# Nanobody variants against RcsF

This site on RcsF from Aeromonadales posed a problem of mixed chemistry. Its helices carried aromatic and aliphatic side chains close to charged ones, beside a stretch of strand, so a binder had to cover greasy surface without burying polar groups unpaired. All structures and outcomes here came from computation, and no affinity was measured.

Target sequence: MKYLALLTALMLCSCSNFEVKTNLDPSNFTEYFKPSKVTEVTEEQLEKMPNRSLGIVSGLSCQIKDGDAIANEADARTEARLKAVDKGANAIKFGKCVRLENTPACKVSVTCYADALVVDEKSL

Starting nanobody: QLQLVESGGGLVQAGGSLRLSCTASGSAAFMGWFRQGPGKEREFVATITNSSGVTYYVDSVKGRFTISRDNAKNTLYLQMNSLKSEDTAVYYCAAFVAAYEPEHYWGKGTRVTVSS

In silico complex, binder last:
């Protein structure tokens, strides 16, 4: 009786625990993406260091339909960072994010822009 | 909530190719491949974003592996070319709902064995 109730409570309470804490799942998926080689910098920092732009990149977070994950800046910035890494950047300066509703592709979209940069590694 | 089913693993000679597939029951912001070799910890292989299809690879597979997806079929692919013995592993499909959310899903894996 007590063990059945405990097991039932654990199953009800621990659906997210099994998804988050198991040895089979990494504790932080973004640590695999977190390119430690791309440092976020501010405009004030760039004024004080040699740098070169590799161009503007953008990332998109798109909620296609009701029930899908809500579009957000963190996901959009993560995509922009991945593009910057692929271009050979070691730094990124995030700019504005734009939220739109009911675009042709997305019920809600968030697009974030960033400057992909190469900066002197000693300045980082 | 998301179910992931991998297929396409098998035995292949070094220098050969294999294509892995993963069918998902829904979508996630990031999908990717991880692998676990004998006696090793699970390691990242490649990822692709749902929105724009932006890809990222671990250095050891760059130029040899290509991740892609077909959003209409909710299917993720990994084309593995120029296979090496160190690519021998169980390959897992993964889906992550958002960059910093703890909610994520794994398939049961598909075995790839690269023989010399």
């Amino acid at each position: 009786m007590k063990y059945l109730a405990l097991l039932t409570a654990l199953m009800l309470c621990s659906c997210s625990n099994f998804e988050v804490k198991t040895n089979l799942d990494p504790s932080n998926f973004t640590e695999y993406f977190k390119p430690s080689k791309v440092t976020e910098v501010t405009e004030e920092q760039l004024e004080k260091m040699p740098n070169r732009s590799l161009g503007i990149v953008s990332g998109l977070s798109c909620q296609i339909k009701d029930g899908d994950a809500i579009a957000n800046e963190a996901d959009a910035r993560t995509e922009a960072r991945l593009k910057a890494v692929d271009k050979g950047a070691n730094a990124i300066k995030f700019g504005k994010c734009v939220r739109l509703e009911n675009t042709p592709a997305c019920k809600v979209s968030v697009t974030c822009y960033a400057d992909a940069l190469v900066v002197d590694e000693k300045s980082l | 909530q998301l179910q992931l089913v991998e297929s396409g693993g098998g035995l292949v000679q070094a220098g050969g190719s294999l294509r892995l597939s993963c069918t998902a029951s829904g979508s996630a912001a990031f999908m990717g491949w991880f692998r676990q070799g004998p006696g090793k910890e699970r390691e990242f292989v490649a990822t692709i974003t749902n929105s724009s299809g932006v890809t990222y690879y671990v250095d050891s597979v760059k130029g040899r592996f290509t991740i892609s997806r077909d959003n209409a079929k909710n299917t993720l692919y990994l084309q593995m070319n120029s296979l090496k013995s160190e690519d021998t592993a169980v390959y897992y499909c993964a889906a992550f709902v958002a960059a910093y959310e703890p909610e994520h899903y794994w398939g049961k894996g598909t075995r790839v064995t690269v023989s010399s």

Positions were numbered sequentially along each chain, with no antibody numbering scheme. Each design was made from the reference, meaning the best design up to that point.

1. Y to F at position 56, with A to T at position 98, rendered the binder stickier toward the target in the prediction. Without its hydroxyl, ring 56 stayed against target V85 but traded F33 and L82 for P35. Binder T98 hydrogen-bonded to target D75, which alanine had only grazed, and binder P102 gained contact with target L24. Either the less polar ring or the new partner for the carboxylate could have helped. This design became the reference.

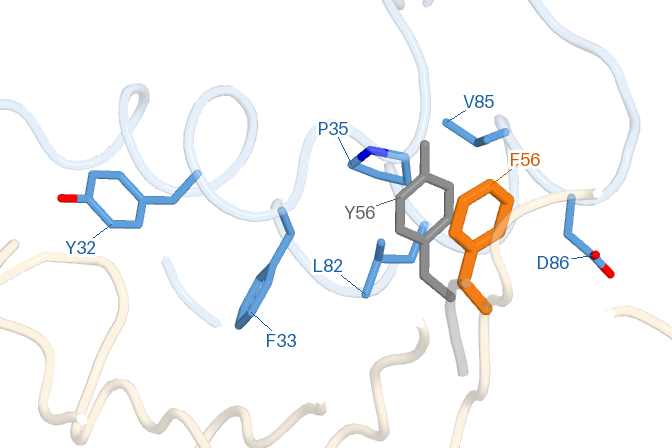
Y to F at position 56, with the old side chain gray, the new one orange, and target residues including F33, P35, L82 and V85 blue. Only one of the repeated predictions is pictured each time, with dashes for its possible hydrogen bonds; the text goes by what most predictions agree on, which may be fewer bonds.

2. The variant with F to V at position 30 and E to D at position 103 was predicted to bind far less strongly than the reference. Binder F30 had lain against target F29, D75 and T78, and binder E103 against target K21. The variant could not be placed reliably. Both side chains were shortened, and valine in particular may have been too small to fill the ring's space.

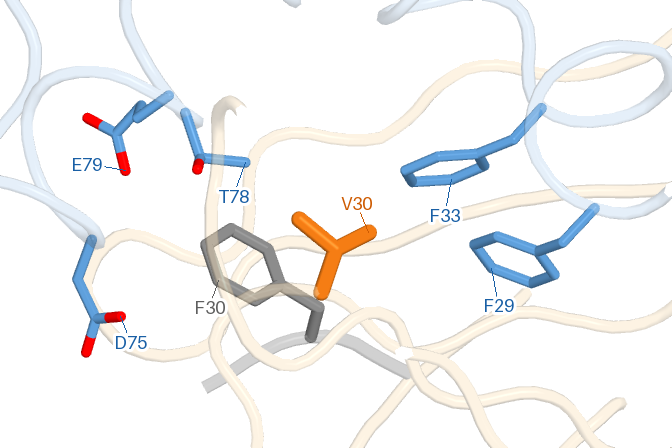
F to V at position 30, near target F29, D75 and T78.

3. If tested, S to V at position 51 with P to T at position 102 was expected to come out about level with the reference. Binder S51 had hydrogen-bonded to the backbone of target L60 and C62, whereas valine rested against C62 and I64. Position 102 let go of target L24, and hydrogen bonds from binder S52 and T98 were lost, while binder F56 reached target L82. Added packing may have offset the losses. The reference was kept.

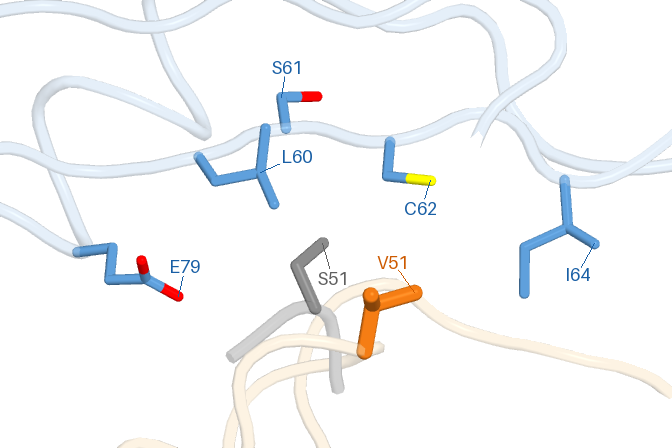
S to V at position 51, beside target L60, C62 and I64.

4. F to H at position 30, with T to Y at position 98, left the modelled binder far less sticky. No dependable pose remained to show what became of the packing on target F29, D75 and T78, or of binder T98's hydrogen bond to target D75. Histidine may have been too polar for that packing, and tyrosine too long to put its hydroxyl where threonine's had been.

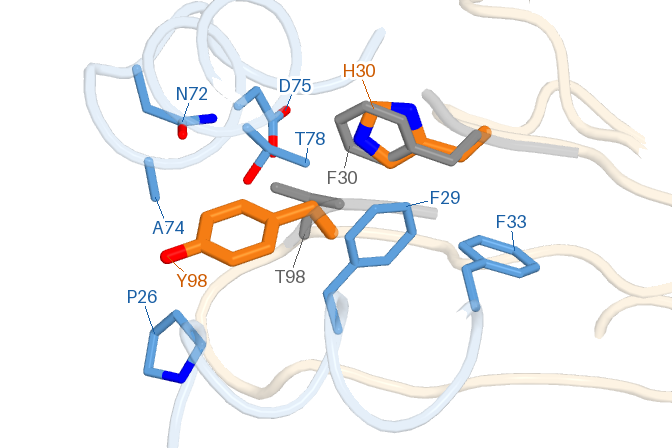
F to H at position 30 and T to Y at position 98, laid onto the earlier pose near target F29, D75 and T78.

5. With V to N at position 54 and Y to H at position 100, computed binding was weaker than for the reference. Binder V54 had leaned on target E79 and K83, and binder Y100 on target P26, N72 and A74. The new arrangement was uncertain. Even charged residues offer carbon stems to pack against, and the more polar replacements may have covered such surfaces less well.

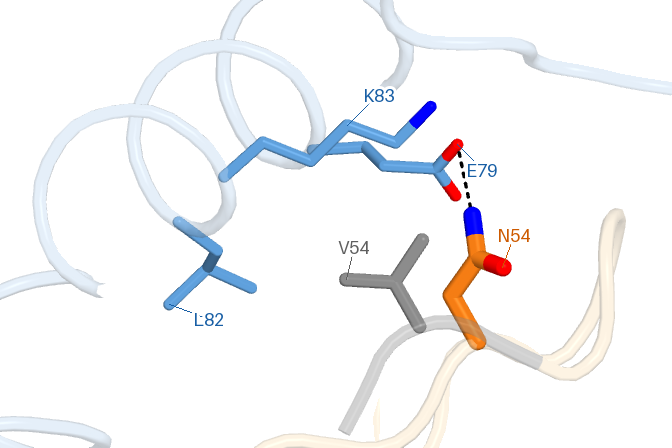
V to N at position 54, near target E79, L82 and K83.

6. A test of V to T at position 54 with H to Y at position 104 was predicted to end roughly in a tie with the reference. Binder Y104 kept histidine's contact with target Y32, added N28 and F29, and hydrogen-bonded to N23. However, binder T54 only skimmed target E79 and K83, binder F96 left target Y32, and binder S52 lost its backbone hydrogen bond to target E79. Gains and losses apparently cancelled, and the reference stood.

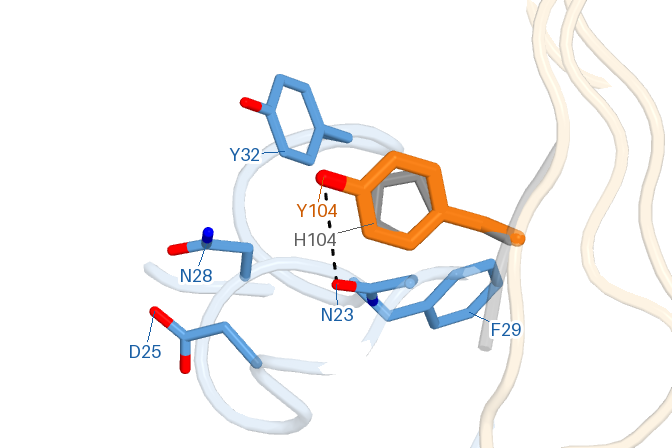
H to Y at position 104 near target N23, N28, F29 and Y32, with the old binder laid onto the new pose.

7. F to L at position 30, with T to I at position 47, made the binder less sticky in the model. Isoleucine settled against target F33, which threonine had hardly reached. Leucine, though, only brushed target T78 and L82, giving up the ring's contacts with F29 and D75, and binder F96 lost target Y32. The loosening around position 30 probably outweighed the closer fit at 47.

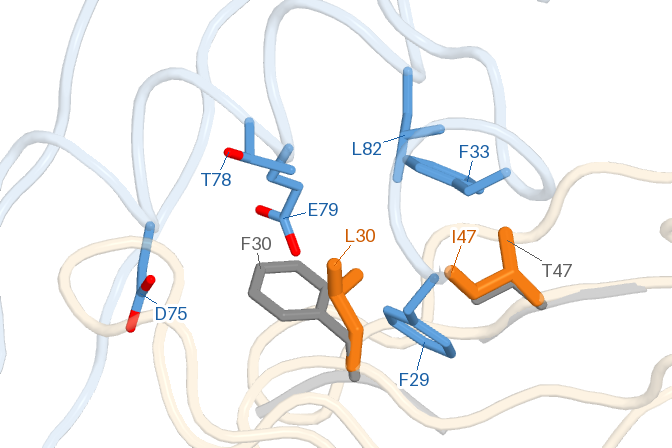
F to L at position 30 and T to I at position 47, near target F29, F33, T78 and L82.

8. The design combining F to L at position 30 with T to S at position 49 was computed to bind much more weakly than the reference. It had no trustworthy pose. Binder T49 had both packed against target E79 and hydrogen-bonded to it. Serine kept the hydroxyl but lacked the methyl group, which may have loosened the hold on the helix that the ring at position 30 had also gripped.

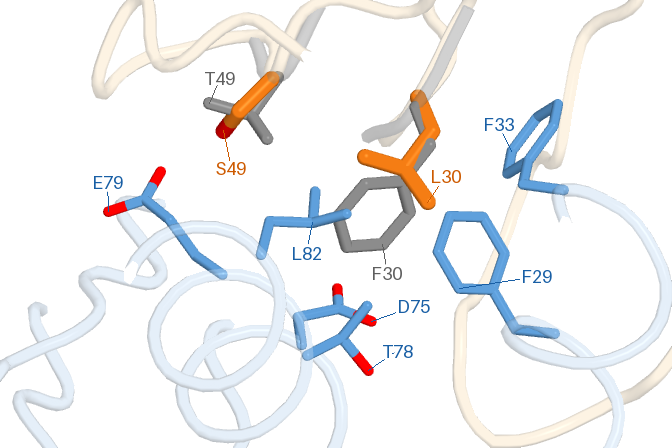
F to L at position 30 and T to S at position 49, laid onto the earlier pose near target F29, T78 and E79.

9. If tested, V to T at position 54 with E to G at position 101 was expected to come out ahead of the reference. Threonine kept valine's contacts with target E79 and K83. Glycine lightly touched target N28, whereas glutamate had no stable partner. The pose shifted, bringing binder T47, F56 and F96 against target F29, L82 and N28 respectively, at the cost of hydrogen bonds from binder S52 and T98 and the contact with target L24. Since T54 had also appeared in the level design 6, glycine seemed the likelier contributor, perhaps by freeing the loop or removing an unpaired charge, though it was not isolated. This design became the reference.

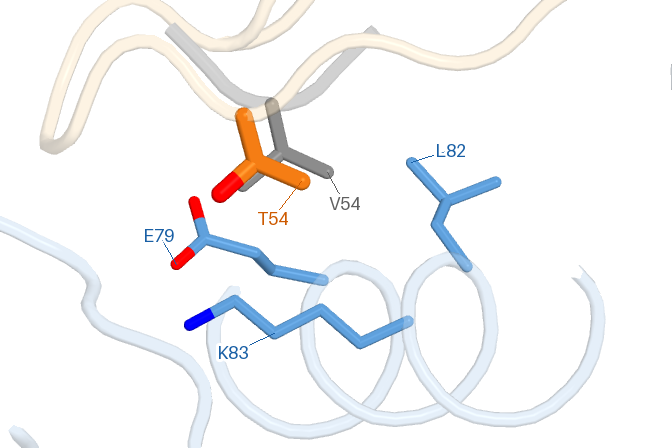
V to T at position 54, beside target E79, L82 and K83.

10. S to A at position 27, with G to D at position 101, rendered the binder far less sticky by prediction. Binder S27 and G101 had made only glancing contact with target D68 and N28 respectively, and the variant had no reliable placement, so contacts did not explain the drop. Aspartate may have restored an unfavorable charge or restricted the loop's backbone.

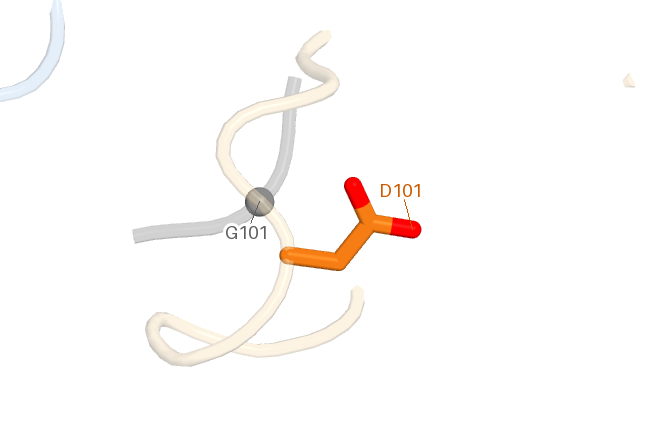
G to D at position 101, with no target residue close enough to be drawn.

11. For F to L at position 30 with P to N at position 102, predicted binding was far weaker than the reference's. The complex could not be modelled with confidence. Binder P102 had scarcely met target S27, so any contribution from proline probably lay in shaping the loop. Losing that restraint may have compounded the removal of the ring from target F29, D75 and T78.

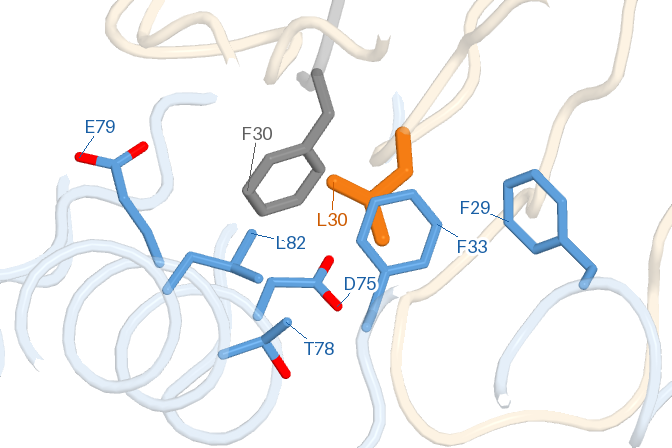
F to L at position 30, among target F29, D75, T78 and L82.

12. In a test, F to Y at position 56 with Y to F at position 100 was expected to fall far behind the reference. Binder F56 had contacted target F33, L82, V85 and D86, and binder Y100 target T30 and A74. No convincing pose emerged. A hydroxyl at 56 may have been costly to bury, consistent with design 1, but the hydroxyl removed at 100 could also have mattered.

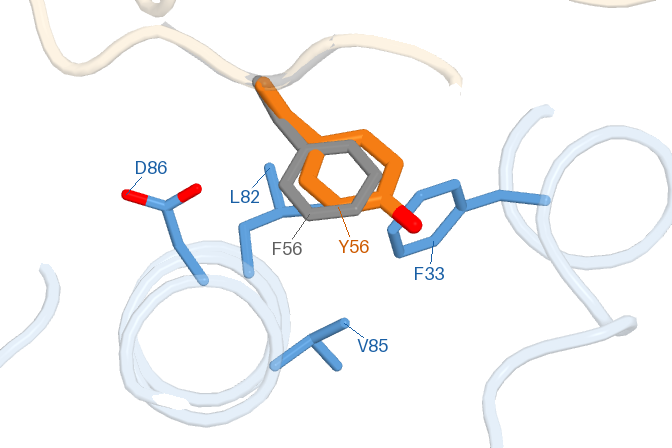
F to Y at position 56, laid onto the earlier pose near target F33, L82, V85 and D86.

13. F to L at position 30, with F to I at position 96, made the modelled binder much less sticky. Both binder rings had pressed on target F29, with F96 also covering target N28 and Y32. The variant's position was unresolved, but smaller, branched side chains plausibly could not reproduce those broad aromatic contacts.

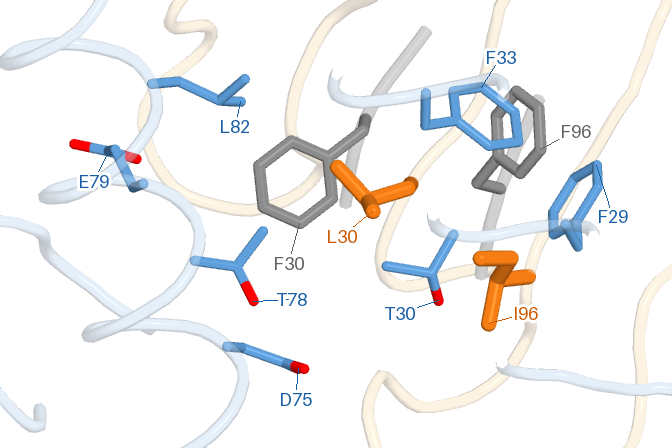
F to L at position 30 and F to I at position 96, near target F29, F33 and T78.

14. The variant carrying F to N at position 30 and H to K at position 104 was predicted to bind far less strongly than the reference. It lacked a credible pose. Asparagine offered little nonpolar surface for target F29 and T78, a likely cost. Lysine replaced a ring that had rested on target S27, and its effect could not be separated.

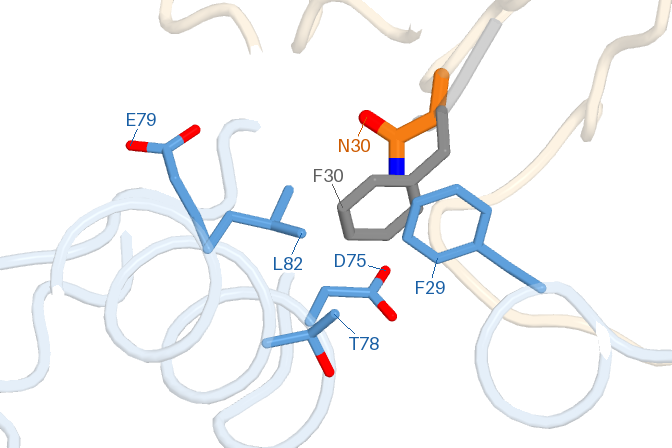
F to N at position 30, laid onto the earlier pose near target F29, D75 and T78.

15. If tested, A to N at position 29 with S to I at position 51 was expected to finish about even with the reference. Binder N29 hydrogen-bonded to target D75, which alanine had barely reached, and binder T54 gained a hydrogen bond to target E79. Isoleucine exchanged serine's bonds to the target backbone for packing against L60, C62 and I64. As in design 3, the strand seemed to accept either chemistry, while the new hydrogen bonds may merely have replaced bonds to water. Neither mutation was kept.

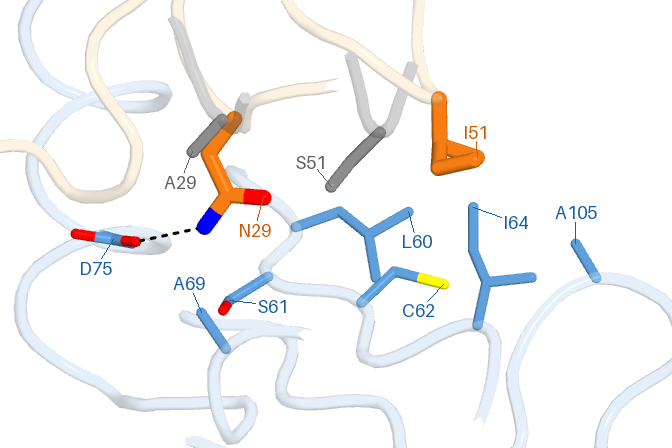
S to I at position 51 and A to N at position 29, near target L60, C62, I64 and D75.

16. F to R at position 30, with Y to F at position 100, left the binder far less sticky in the calculation. It adopted a different pose, in which binder R30 retained only target F29. Binder F100 moved from tyrosine's site at target T30 and A74 onto F29, D75, T78, E79 and L82, with a backbone hydrogen bond to D75. That patch apparently still attracted a ring, but filling it from another loop did not compensate.

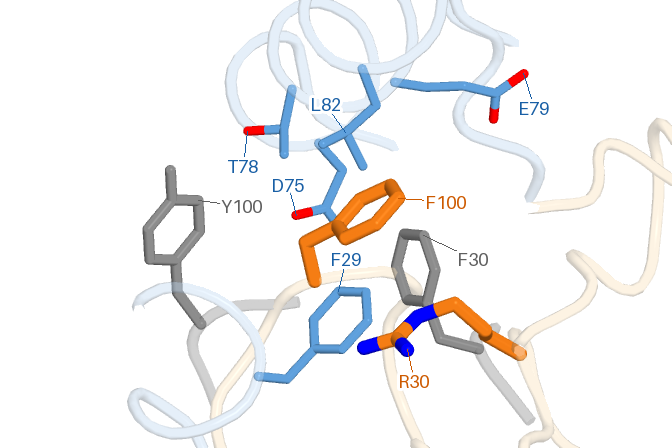
Y to F at position 100 and F to R at position 30 near target F29, D75 and T78, with the old binder laid onto the new pose.

17. With F to Y at position 56 and F to L at position 96, the binder was computed to bind less strongly than the reference. Tyrosine kept target L82, V85 and D86 but lost F33. Leucine touched target F29 and F33, abandoning N28 and Y32. As the pose shifted, binder F30 and T47 left target F29, and binder A99 lost a backbone hydrogen bond to it. New packing around target F33 seemingly did not repay those losses.

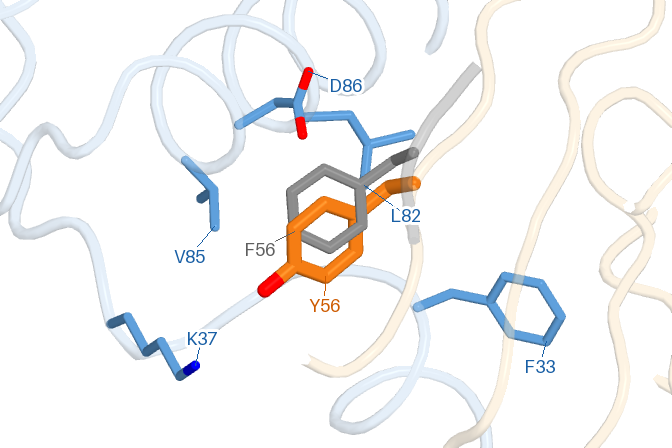
F to Y at position 56, near target F33, L82, V85 and D86.

18. A test of V to N at position 97 with Y to N at position 100 was predicted to put the design far behind the reference. Position 97 remained marginal at target D75, while binder N100 found no lasting replacement for tyrosine's contacts with target T30 and A74. The pose shifted, and binder T47, T54 and F96 lost target F29, K83 and N28 respectively. The small amides may have deprived the loop of needed nonpolar surface.

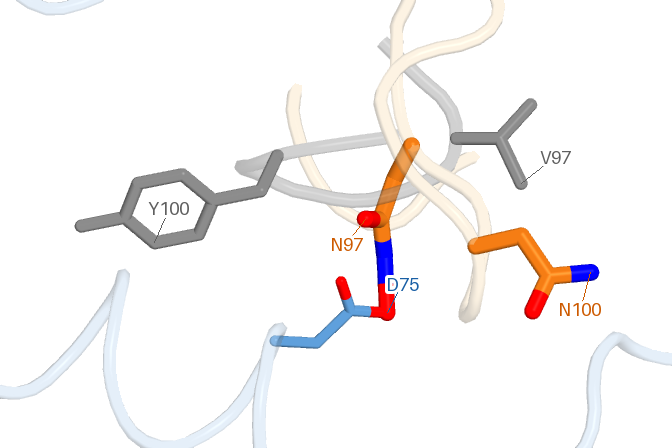
Y to N at position 100 and V to N at position 97 near target D75, with the old binder laid onto the new pose.

19. T to L at position 47, with Y to L at position 100, rendered the binder stickier in the prediction. In a shifted pose, binder L47 spanned target F29 and F33, where threonine had reached only F29. Binder L100 kept target A74 but lost T30, and binder F96 left target N28. Fuller coverage of the target's rings was a plausible cause, although neither leucine was tried alone. Both were carried forward.

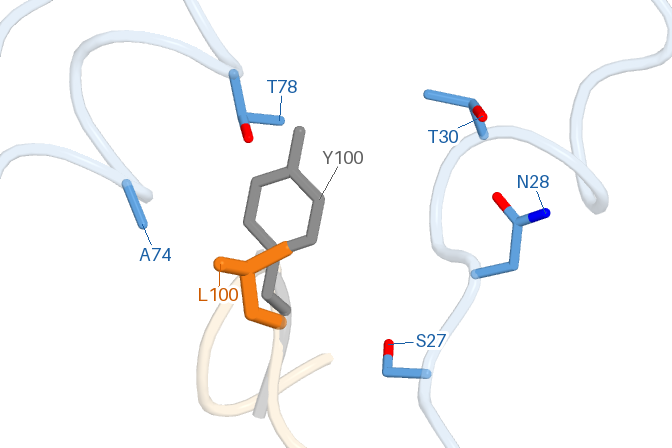
Y to L at position 100, near target N28, T30 and A74.

Design 19 was the best overall and ranked far above the start in predicted binding, with a moderately confident interface. It differed from the start by L47, T54, F56, T98, L100 and G101.

Final sequence: QLQLVESGGGLVQAGGSLRLSCTASGSAAFMGWFRQGPGKEREFVALITNSSGTTFYVDSVKGRFTISRDNAKNTLYLQMNSLKSEDTAVYYCAAFVTALGPEHYWGKGTRVTVSS

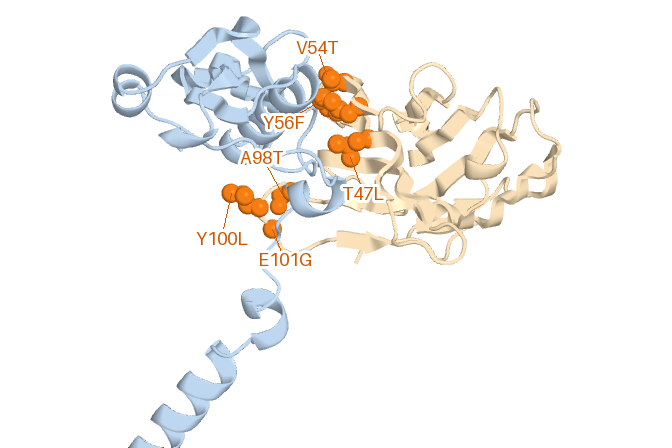
The final complex, with the target pale blue, the binder pale orange and the side chains that differ from the start as orange spheres.

The predictions favored nonpolar cover for the target's helices. Binder F30 bridged target F29 to D75, T78 and L82, and every design that replaced it fell behind, although always with a second mutation. Binder L47 and F96, supported by F34, F44, H104 and W106, covered the aromatic patch of target F29, Y32 and F33. The favored designs also had phenylalanine at 56, finally lying against target L82, K83 and D86, and leucine sufficed at 100 beside target A74.

Around this core, the best model gave the target's acids polar partners: the backbone of binder A99 for D75, binder T49 and S52 for E79, and a salt bridge from binder K62 for D86. Binder position 51 tolerated serine or a branched aliphatic residue against the strand, and extra hydrogen bonds at the rim did not reliably help. As far as paired mutations could show, the predictions favored keeping glycine over an acid at binder position 101, and avoiding the loss of phenylalanine at 30 or 96, a hydroxyl at 56, or a smaller polar side chain at 100.